# Side-chain swaps in a nanobody against a DUF86 domain-containing protein

The target is a DUF86 domain-containing protein: MRDNKLYLKDILDAMSAIERFVEGVDFENFKNNDEKSSAVIKKFEIIGEAAKNIPEDIRQMYPDVPWKEMSMFRDKLVHFYFGMKYEIIWATIKDVIPQLKPVIRKILDDLEAGK

The starting nanobody, numbered sequentially rather than by an antibody scheme, is: QVQLVESGGGLVQAGGSLRLSCAVSGRTFSSLSMGWFRQAPGKEREFVAGINSRGGSTYVADSAKGRFTISRDNAKNSVYLQMDSLKPEDTALYYCAAGEQSSGTVLPLDIWYDYWGQGTQVTVSS

Computed backbone of the complex, before any changes:
């Protein structure tokens, strides 16, 4: 339980960092900024690795979270390495992160309350 | 195999409404997450709306938010896209898509959808 809080904090921190990295940035500038796009990809790798460490019993308690897809997204990024799909990364930043971040925060709050 | 057949497209004047339907063949419909994507000529295919397998969560792209509503009917193995307040910018080929993911969160990315229909044309005239 204590180690699970650390992984959830890692996920939240990575999501927050991604949001900061792209603040005020449009897709063309994101795509053409190797430093920024590489930093975002690294944060998605951190999210995926942390998600793999969340125990099955917690995953089953929160089935609305796409735990499998979070873990697979890192693997998907590796598979696209030759012709990386910046469109996929950008859509995840804009359309998935805002949905998941509050849910991950709620899970962490539940665990801190001893539930 | 899972098969998706879209219907309900057509020509409509701006401000009008259309309802798209997607009939899903197969016994796995209740385990499928469903989505609508669209592709205008010369543009990349984009997410429009999605609904999780249980029907409890939906997500609509910003360009369609407040105007389009996705729903599903598990008894009829069908998913629907109600499109209101249509604009010429909504003109596109609309695709129904299905993924075998059963998560509660709608994932608005084509990489998570394994099955695709042939599409139905929506044309909005000014």
């Amino acid at each position: 339980m204590r180690d699970n809080k650390l992984y959830l904090k890692d996920i939240l921190d990575a999501m927050s960092a991604i949001e900061r990295f792209v603040e005020g940035v449009d897709f063309e500038n994101f795509k053409n900024n190797d430093e920024k796009s590489s930093a975002v990809i690294k944060k998605f790798e951190i999210i995926g690795e942390a998600a793999k460490n969340i125990p099955e019993d917690i995953r089953q308690m929160y089935p609305d979270v796409p735990w499998k897809e979070m873990s697979m997204f890192r693997d998907k990024l590796v598979h696209f390495y030759f012709g990386m799909k910046y469109e996929i990364i950008w859509a995840t930043i804009k359309d998935v992160i805002p949905q998941l971040k509050p849910v991950i925060r709620k899970i962490l709050d539940d665990l801190e309350a001893g539930k | 195999q899972v098969q998706l057949v879209e219907s309900g497209g057509g020509l409509v004047q701006a401000g009008g409404s259309l309802r798209l339907s997607c009939a899903v063949s197969g016994r796995t419909f209740s385990s499928l997450s469903m989505g609508w994507f669209r592709q205008a000529p010369g543009k990349e295919r984009e997410f429009v709306a999605g609904i999780n397998s249980r029907g409890g969560s939906t997500y609509v792209a910003d360009s369609a938010k407040g105007r389009f509503t996705i729903s599903r009917d598990n008894a009829k193995n069908s998913v629907y896209l109600q499109m209101d307040s249509l604009k010429p910018e909504d003109t596109a080929l609309y695709y129904c898509a299905a993924g075998e993911q059963s998560s509660g969160t709608v994932l608005p990315l084509d990489i998570w959808y394994d099955y695709w229909g042939q599409g139905t044309q929506v044309t909005v005239s000014s």

All structures and outcomes here are computed predictions, unconfirmed by experiment.

## CDR3 along the target helix from I88 to V96

The first variant makes the swap P108F in the binder's CDR3, where proline rests against target D95 and V96. It ranks far below the starting design, which remains the incumbent. The complex cannot be modelled with confidence, so the new contacts are unknown. An aromatic ring may be too large for this site, or the loop may depend on the backbone constraint that proline supplies.

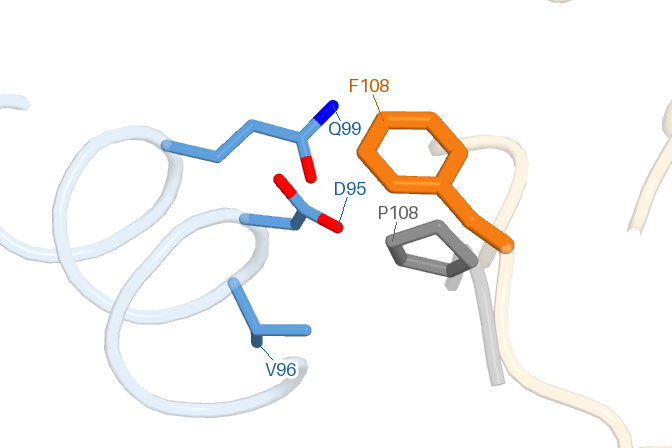
P108F near target D95, V96 and Q99, with the old side chain gray, the new one orange and target residues blue. In every panel, a dashed line is a polar contact in that particular model; only those that persist from model to model count as bonds in the text.

Q101L+L109V changes a CDR3 glutamine that grazes target E69 and a leucine that lies against target A91 and T92. The pair is predicted to strengthen binding and becomes the incumbent. Binder L101 now leans on E69, while V109 keeps A91. Nearby, the binder's S102 backbone gains a hydrogen bond to E69 and L107 reaches target V96, although binder G104 and T105 lose some contact. The loop seems to settle differently, but neither swap can be credited alone.

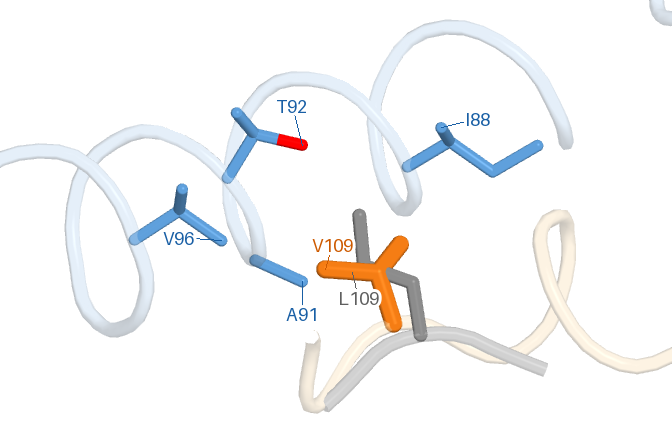
L109V beside target I88, A91, T92 and V96.

D110S replaces a CDR3 aspartate that only brushes target I88. Computed binding goes up, and the serine is carried forward. Its contact with I88 is just as faint, so the contacts do not explain the gain. One possibility is that shedding a negative charge helps near a target surface with several acidic residues.

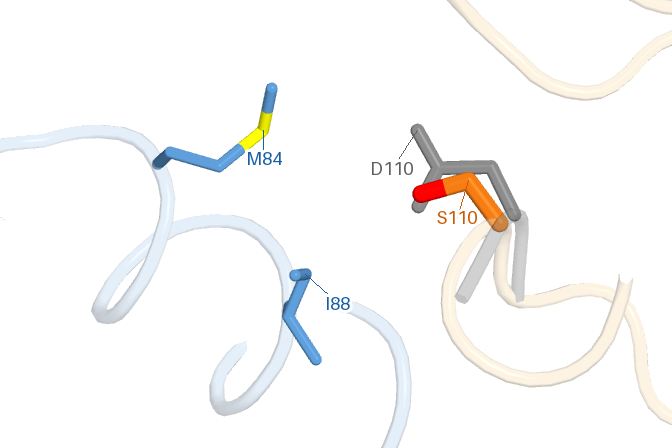
D110S with target M84 and I88.

## CDR3 around target D64, P66 and V96

Binder G104 skims P63 and D64 in a target loop, and G104Y gives it a large aromatic side chain. This variant scores below the incumbent, so glycine stays. The tyrosine lies against D64 and forms a backbone-to-backbone hydrogen bond with it. Added contact is evidently not enough, perhaps because the ring is awkward to accommodate in this stretch of CDR3.

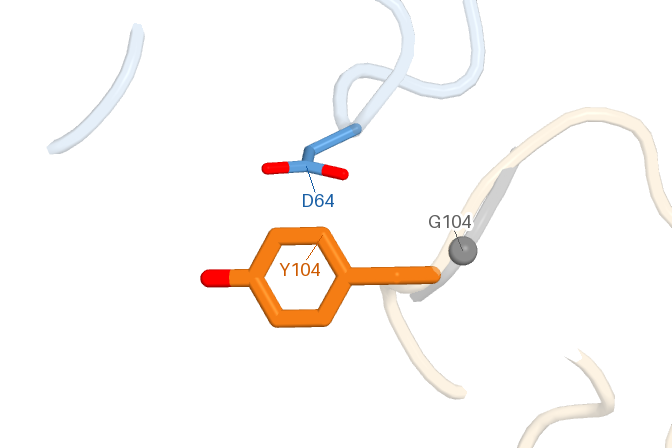
G104Y next to target D64.

At the neighbouring position, T105M removes a threonine that hydrogen-bonds to the backbone of target D64. The modelled interaction gets stronger, making this the new incumbent. Methionine bonds to the D64 backbone through its own backbone and lays its side chain against target P66, Q99 and L100. A flexible, nonpolar chain probably suits this largely hydrophobic patch between the target's loop and helix.

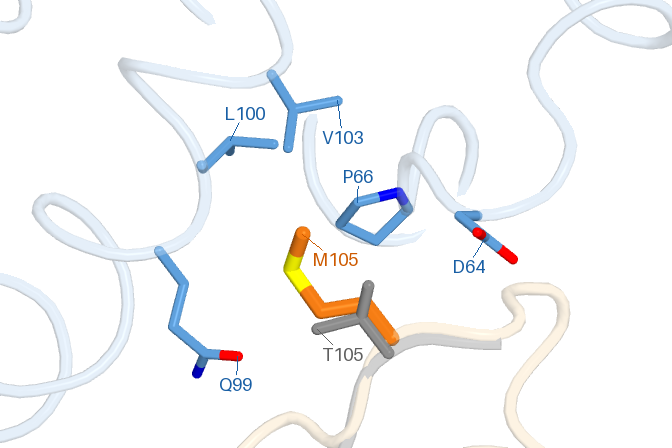
T105M among target D64, P66, Q99, L100 and V103.

L107Y alters a CDR3 leucine seated against target P66, E69 and V96. Computed binding drops sharply, and leucine is retained. Tyrosine meets the same target residues, but binder L101 loses its contact with E69 and M105 loses its backbone bond to target D64. The larger, more polar ring plausibly fits only by displacing the loop around it.

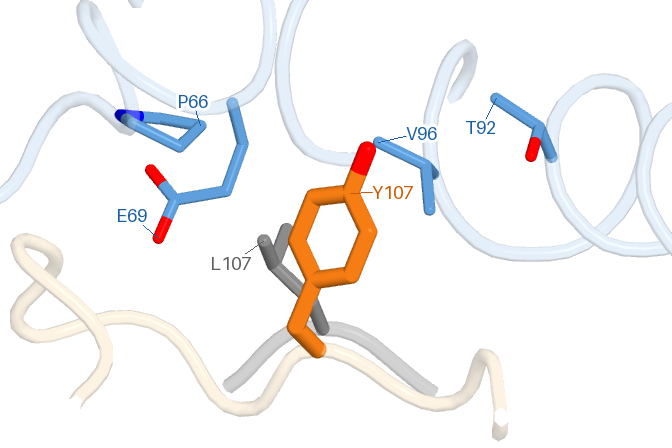
L107Y with target P66, E69, T92 and V96.

In the incumbent, binder P108 touches target D95, and V109 sits against target I88 and A91. P108Y+V109M enlarges both side chains. The variant ranks far lower and is set aside, with no reliable bound arrangement to inspect. The result echoes P108F and suggests that losing the proline is costly, though the methionine may contribute.

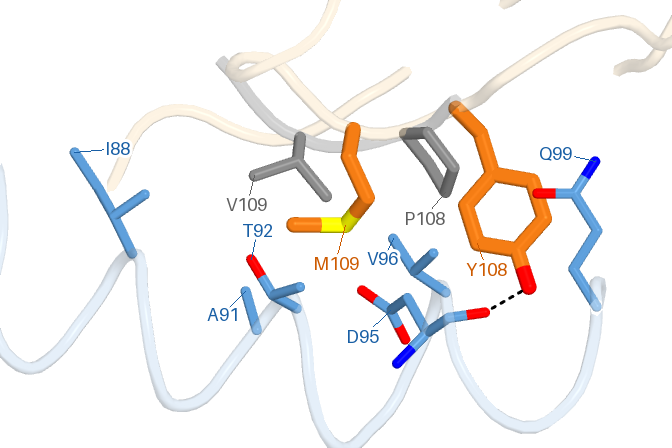
P108Y+V109M facing target I88, A91, T92, D95, V96 and Q99.

L101R+P108L+S110A changes the binder leucine on target E69, the proline on target D95 and the serine at the fringe of target I88. Together these swaps are predicted to weaken binding greatly, and none is kept. The binder's placement is again too uncertain to assign contacts. Their effects cannot be separated, but replacement of P108 is the feature shared with the earlier variants that behave this way.

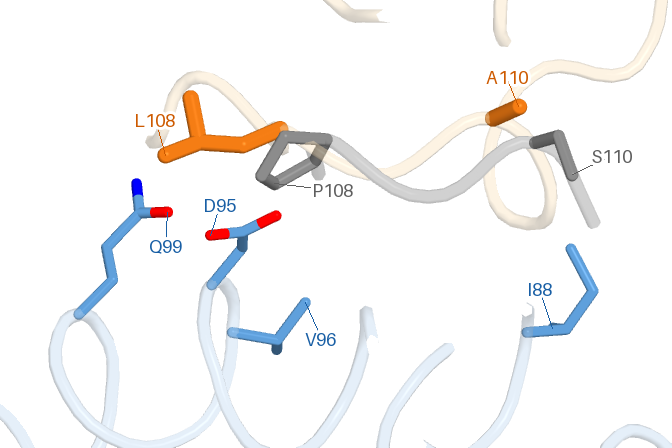
P108L+S110A near target I88, D95, V96 and Q99.

## The CDRs and the target segment from P63 to E69

N52S+S103G+G104D spans CDR2 and CDR3. Binder N52 has no lasting target contact, S103 lies against target D64 and P66, and G104 shares a backbone hydrogen bond with target P63. The variant scores above the incumbent and replaces it.

Binder S52 remains out of steady contact, and G103 only skims the target loop. D104 rests on D64 and bonds with it backbone to backbone, despite the closeness of their negative charges. Binder Y59 gains a hydrogen bond to target D95, and S102 gains one to the backbone of target K68, while other contacts lapse, including the M105 bond to D64. Glycine at 103 may let CDR3 lie more comfortably, although no swap is isolated here.

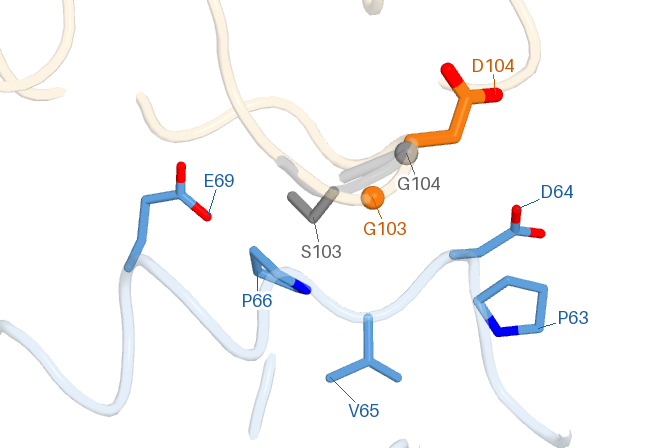
S103G+G104D alongside target P63, D64, V65, P66 and E69.

S31R+S57R puts arginines in place of serines in CDR1 and CDR2, neither of which steadily touches the target. The ranking is essentially unchanged, and the incumbent stands. Binder R57 forms a salt bridge with target D64, and framework E44 forms one with target K85, while R31 finds no partner. Such ion pairs, if exposed, may only just repay the cost of displacing water.

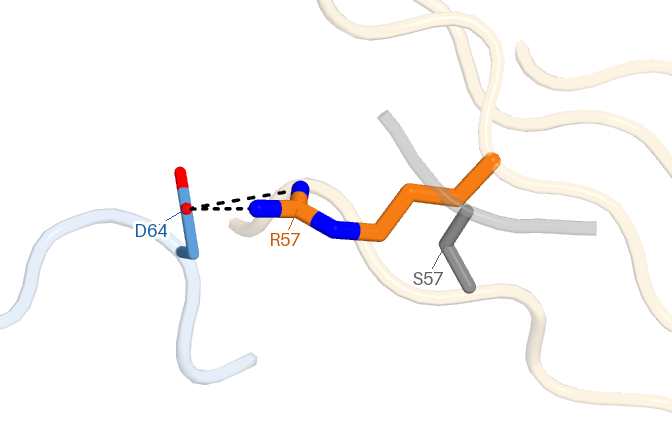
S57R and target D64.

G55R+G56V replaces adjacent CDR2 glycines that also lack a regular target partner. Computed binding stays about level, so the glycines remain. Binder R55 makes a salt bridge to target D64 and R54 bonds to the backbone of target P63, with V56 uninvolved. Since R54 already pairs with D64, another arginine there may be redundant.

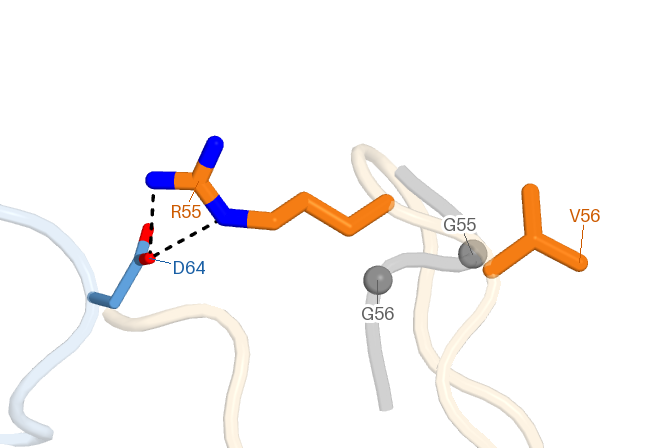
G55R+G56V near target D64.

G103Y places a ring on the CDR3 glycine that lightly meets target P63 through P66. The modelled interaction gets weaker, and the swap is dropped. Tyrosine contacts target D64, P66 and E69 and hydrogen-bonds to E69. However, binder S102 loses its hold on target K68 and its backbone bond to E69, which suggests that the new contacts come at the expense of more useful ones.

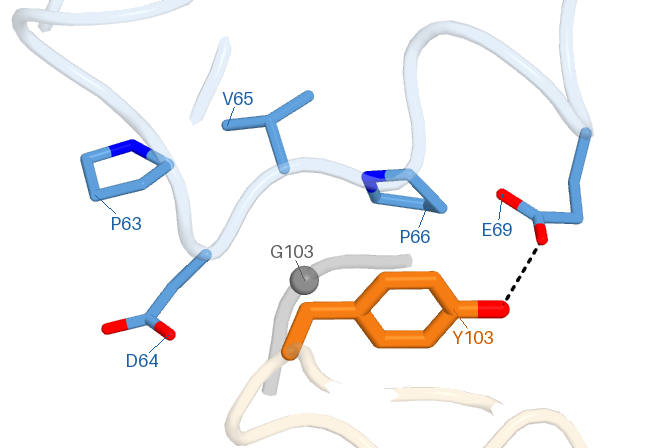
G103Y with target P63, D64, V65, P66 and E69.

## CDR2 and CDR3 near target Q99 and D64

Binder Y59 in CDR2 hydrogen-bonds to target D95 and lies across D95 and Q99, while M105 covers target P66, Q99 and L100. Y59T+M105W changes both. It scores far below the incumbent and is not adopted. Threonine loses D95 and scarcely reaches Q99. Tryptophan keeps the methionine's partners and adds target V103, but the bonds from binder S102 to target K68 and from binder V106 to Q99 disappear. Loss of the tyrosine, crowding by the tryptophan, or both could be responsible.

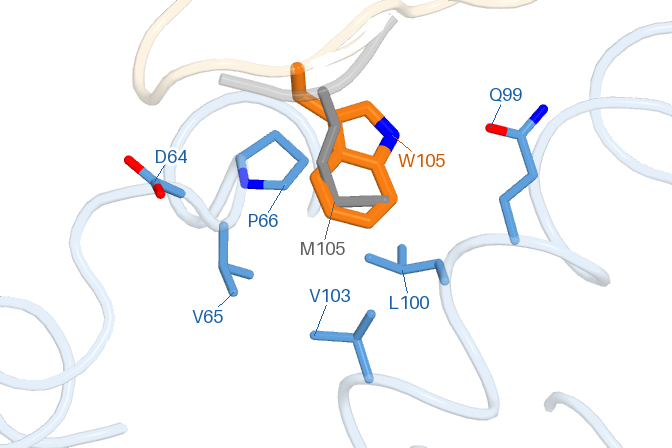
M105W among target D64, V65, P66, Q99, L100 and V103.

S31R+S53A+S57R combines the earlier arginine pair with an alanine in CDR2, all at serines without persistent target contact. The variant ranks about even with the incumbent, which is kept. Binder R57 rests against target D64 and again forms a salt bridge, and R54 bonds to the backbone of target P63, while R31 and A53 stay unengaged. Extra positive charge around D64 once more appears to add little.

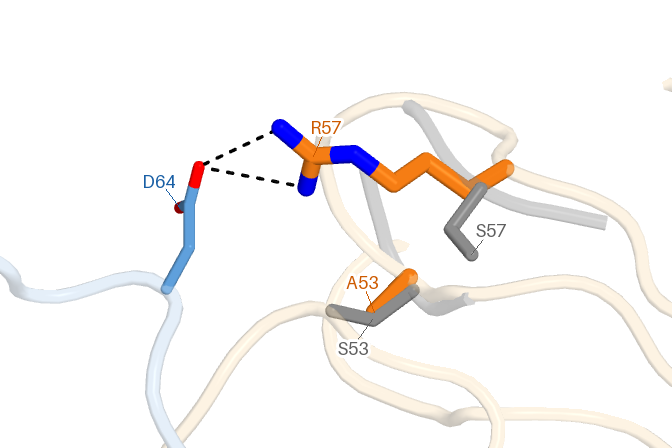
S53A+S57R with target D64.

## CDR3 beside target K68 and E69

S102N+V109L alters a binder serine that nestles against target K68 and hydrogen-bonds to its backbone and to E69, along with the valine on target I88 and A91. The pair is predicted to weaken binding substantially, leaving the incumbent in place. Asparagine retains only the bond from its backbone to E69, whereas leucine adds target T92. Losing the serine's compact polar network is a likely cause, but the leucine also reverses part of an earlier gain and may share the blame.

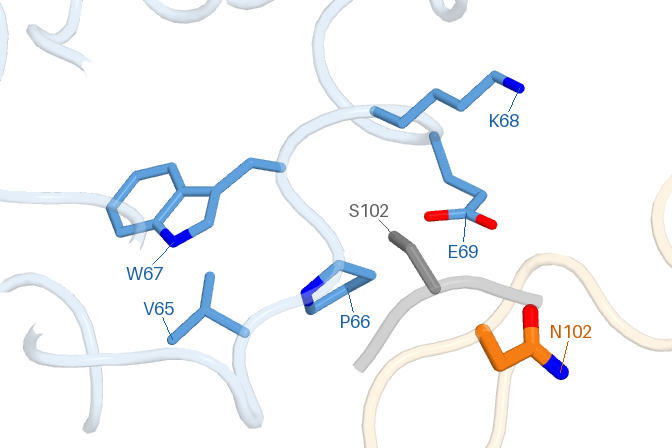
S102N beside target V65, P66, W67, K68 and E69.

E100P+L101I+G103Q replaces a binder glutamate whose backbone bonds to target K68, the leucine on target E69 and the glycine skirting the target loop. Computed binding falls steeply, and the variant is discarded. Proline makes no steady contact, isoleucine keeps E69, and glutamine lies along target D64, V65 and P66. Binder S102 loses the same contacts as with G103Y, which points to bulk at 103, though proline may also distort the loop.

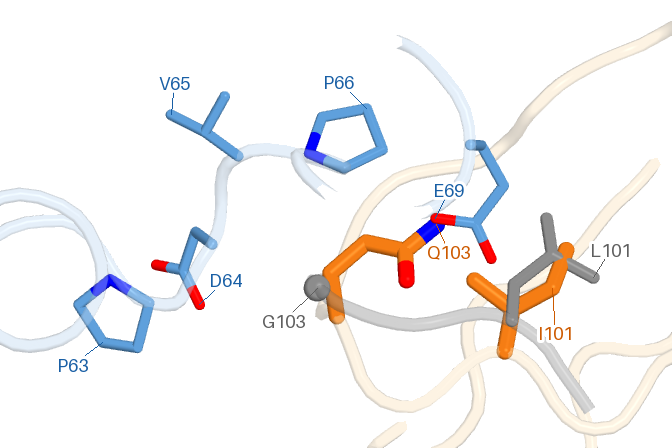
L101I+G103Q near target P63, D64, V65, P66 and E69.

## The interface as a whole

The best design carries N52S+Q101L+S103G+G104D+T105M+L109V+D110S. It ranks far above the starting nanobody, and its interface is predicted with confidence.

Its sequence is: QVQLVESGGGLVQAGGSLRLSCAVSGRTFSSLSMGWFRQAPGKEREFVAGISSRGGSTYVADSAKGRFTISRDNAKNSVYLQMDSLKPEDTALYYCAAGELSGDMVLPVSIWYDYWGQGTQVTVSS

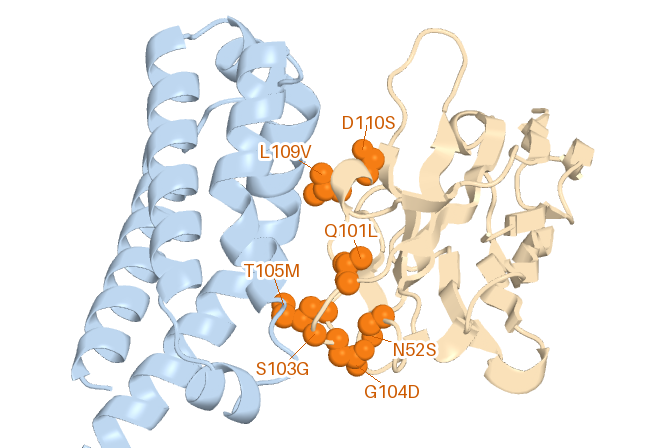
The whole final complex, with the target pale blue, the binder pale orange and side chains that differ from the start as orange spheres.

The predictions favor an interface carried by CDR3, with moderately sized nonpolar side chains at its centre: M105 on target P66, Q99 and L100, L107 on target P66, E69 and V96, and P108 on target D95. Binder L101 and V109 are favored as a pair, and serine is preferred to aspartate at 110. Binder I111 and W112 extend the contact to target F80 and I88 and to the helix from E69 to K76, although neither is varied.

The preferred polar arrangement has a small S102 bonded to target K68 and E69, followed by G103 and D104, whose benefit is seen only in combination with each other and N52S. From CDR2, Y59 supplies a ring and a hydrogen bond at target D95, and R54 pairs with target D64.

The predictions argue against replacing binder P108, putting tyrosine at 103, 104 or 107, and making combined swaps that disturb S102 or Y59. Further arginines near target D64 bring no clear gain. On this surface, modelled binding tends to benefit more from side chains that preserve the fit of their neighbours than from larger ones that add contacts of their own.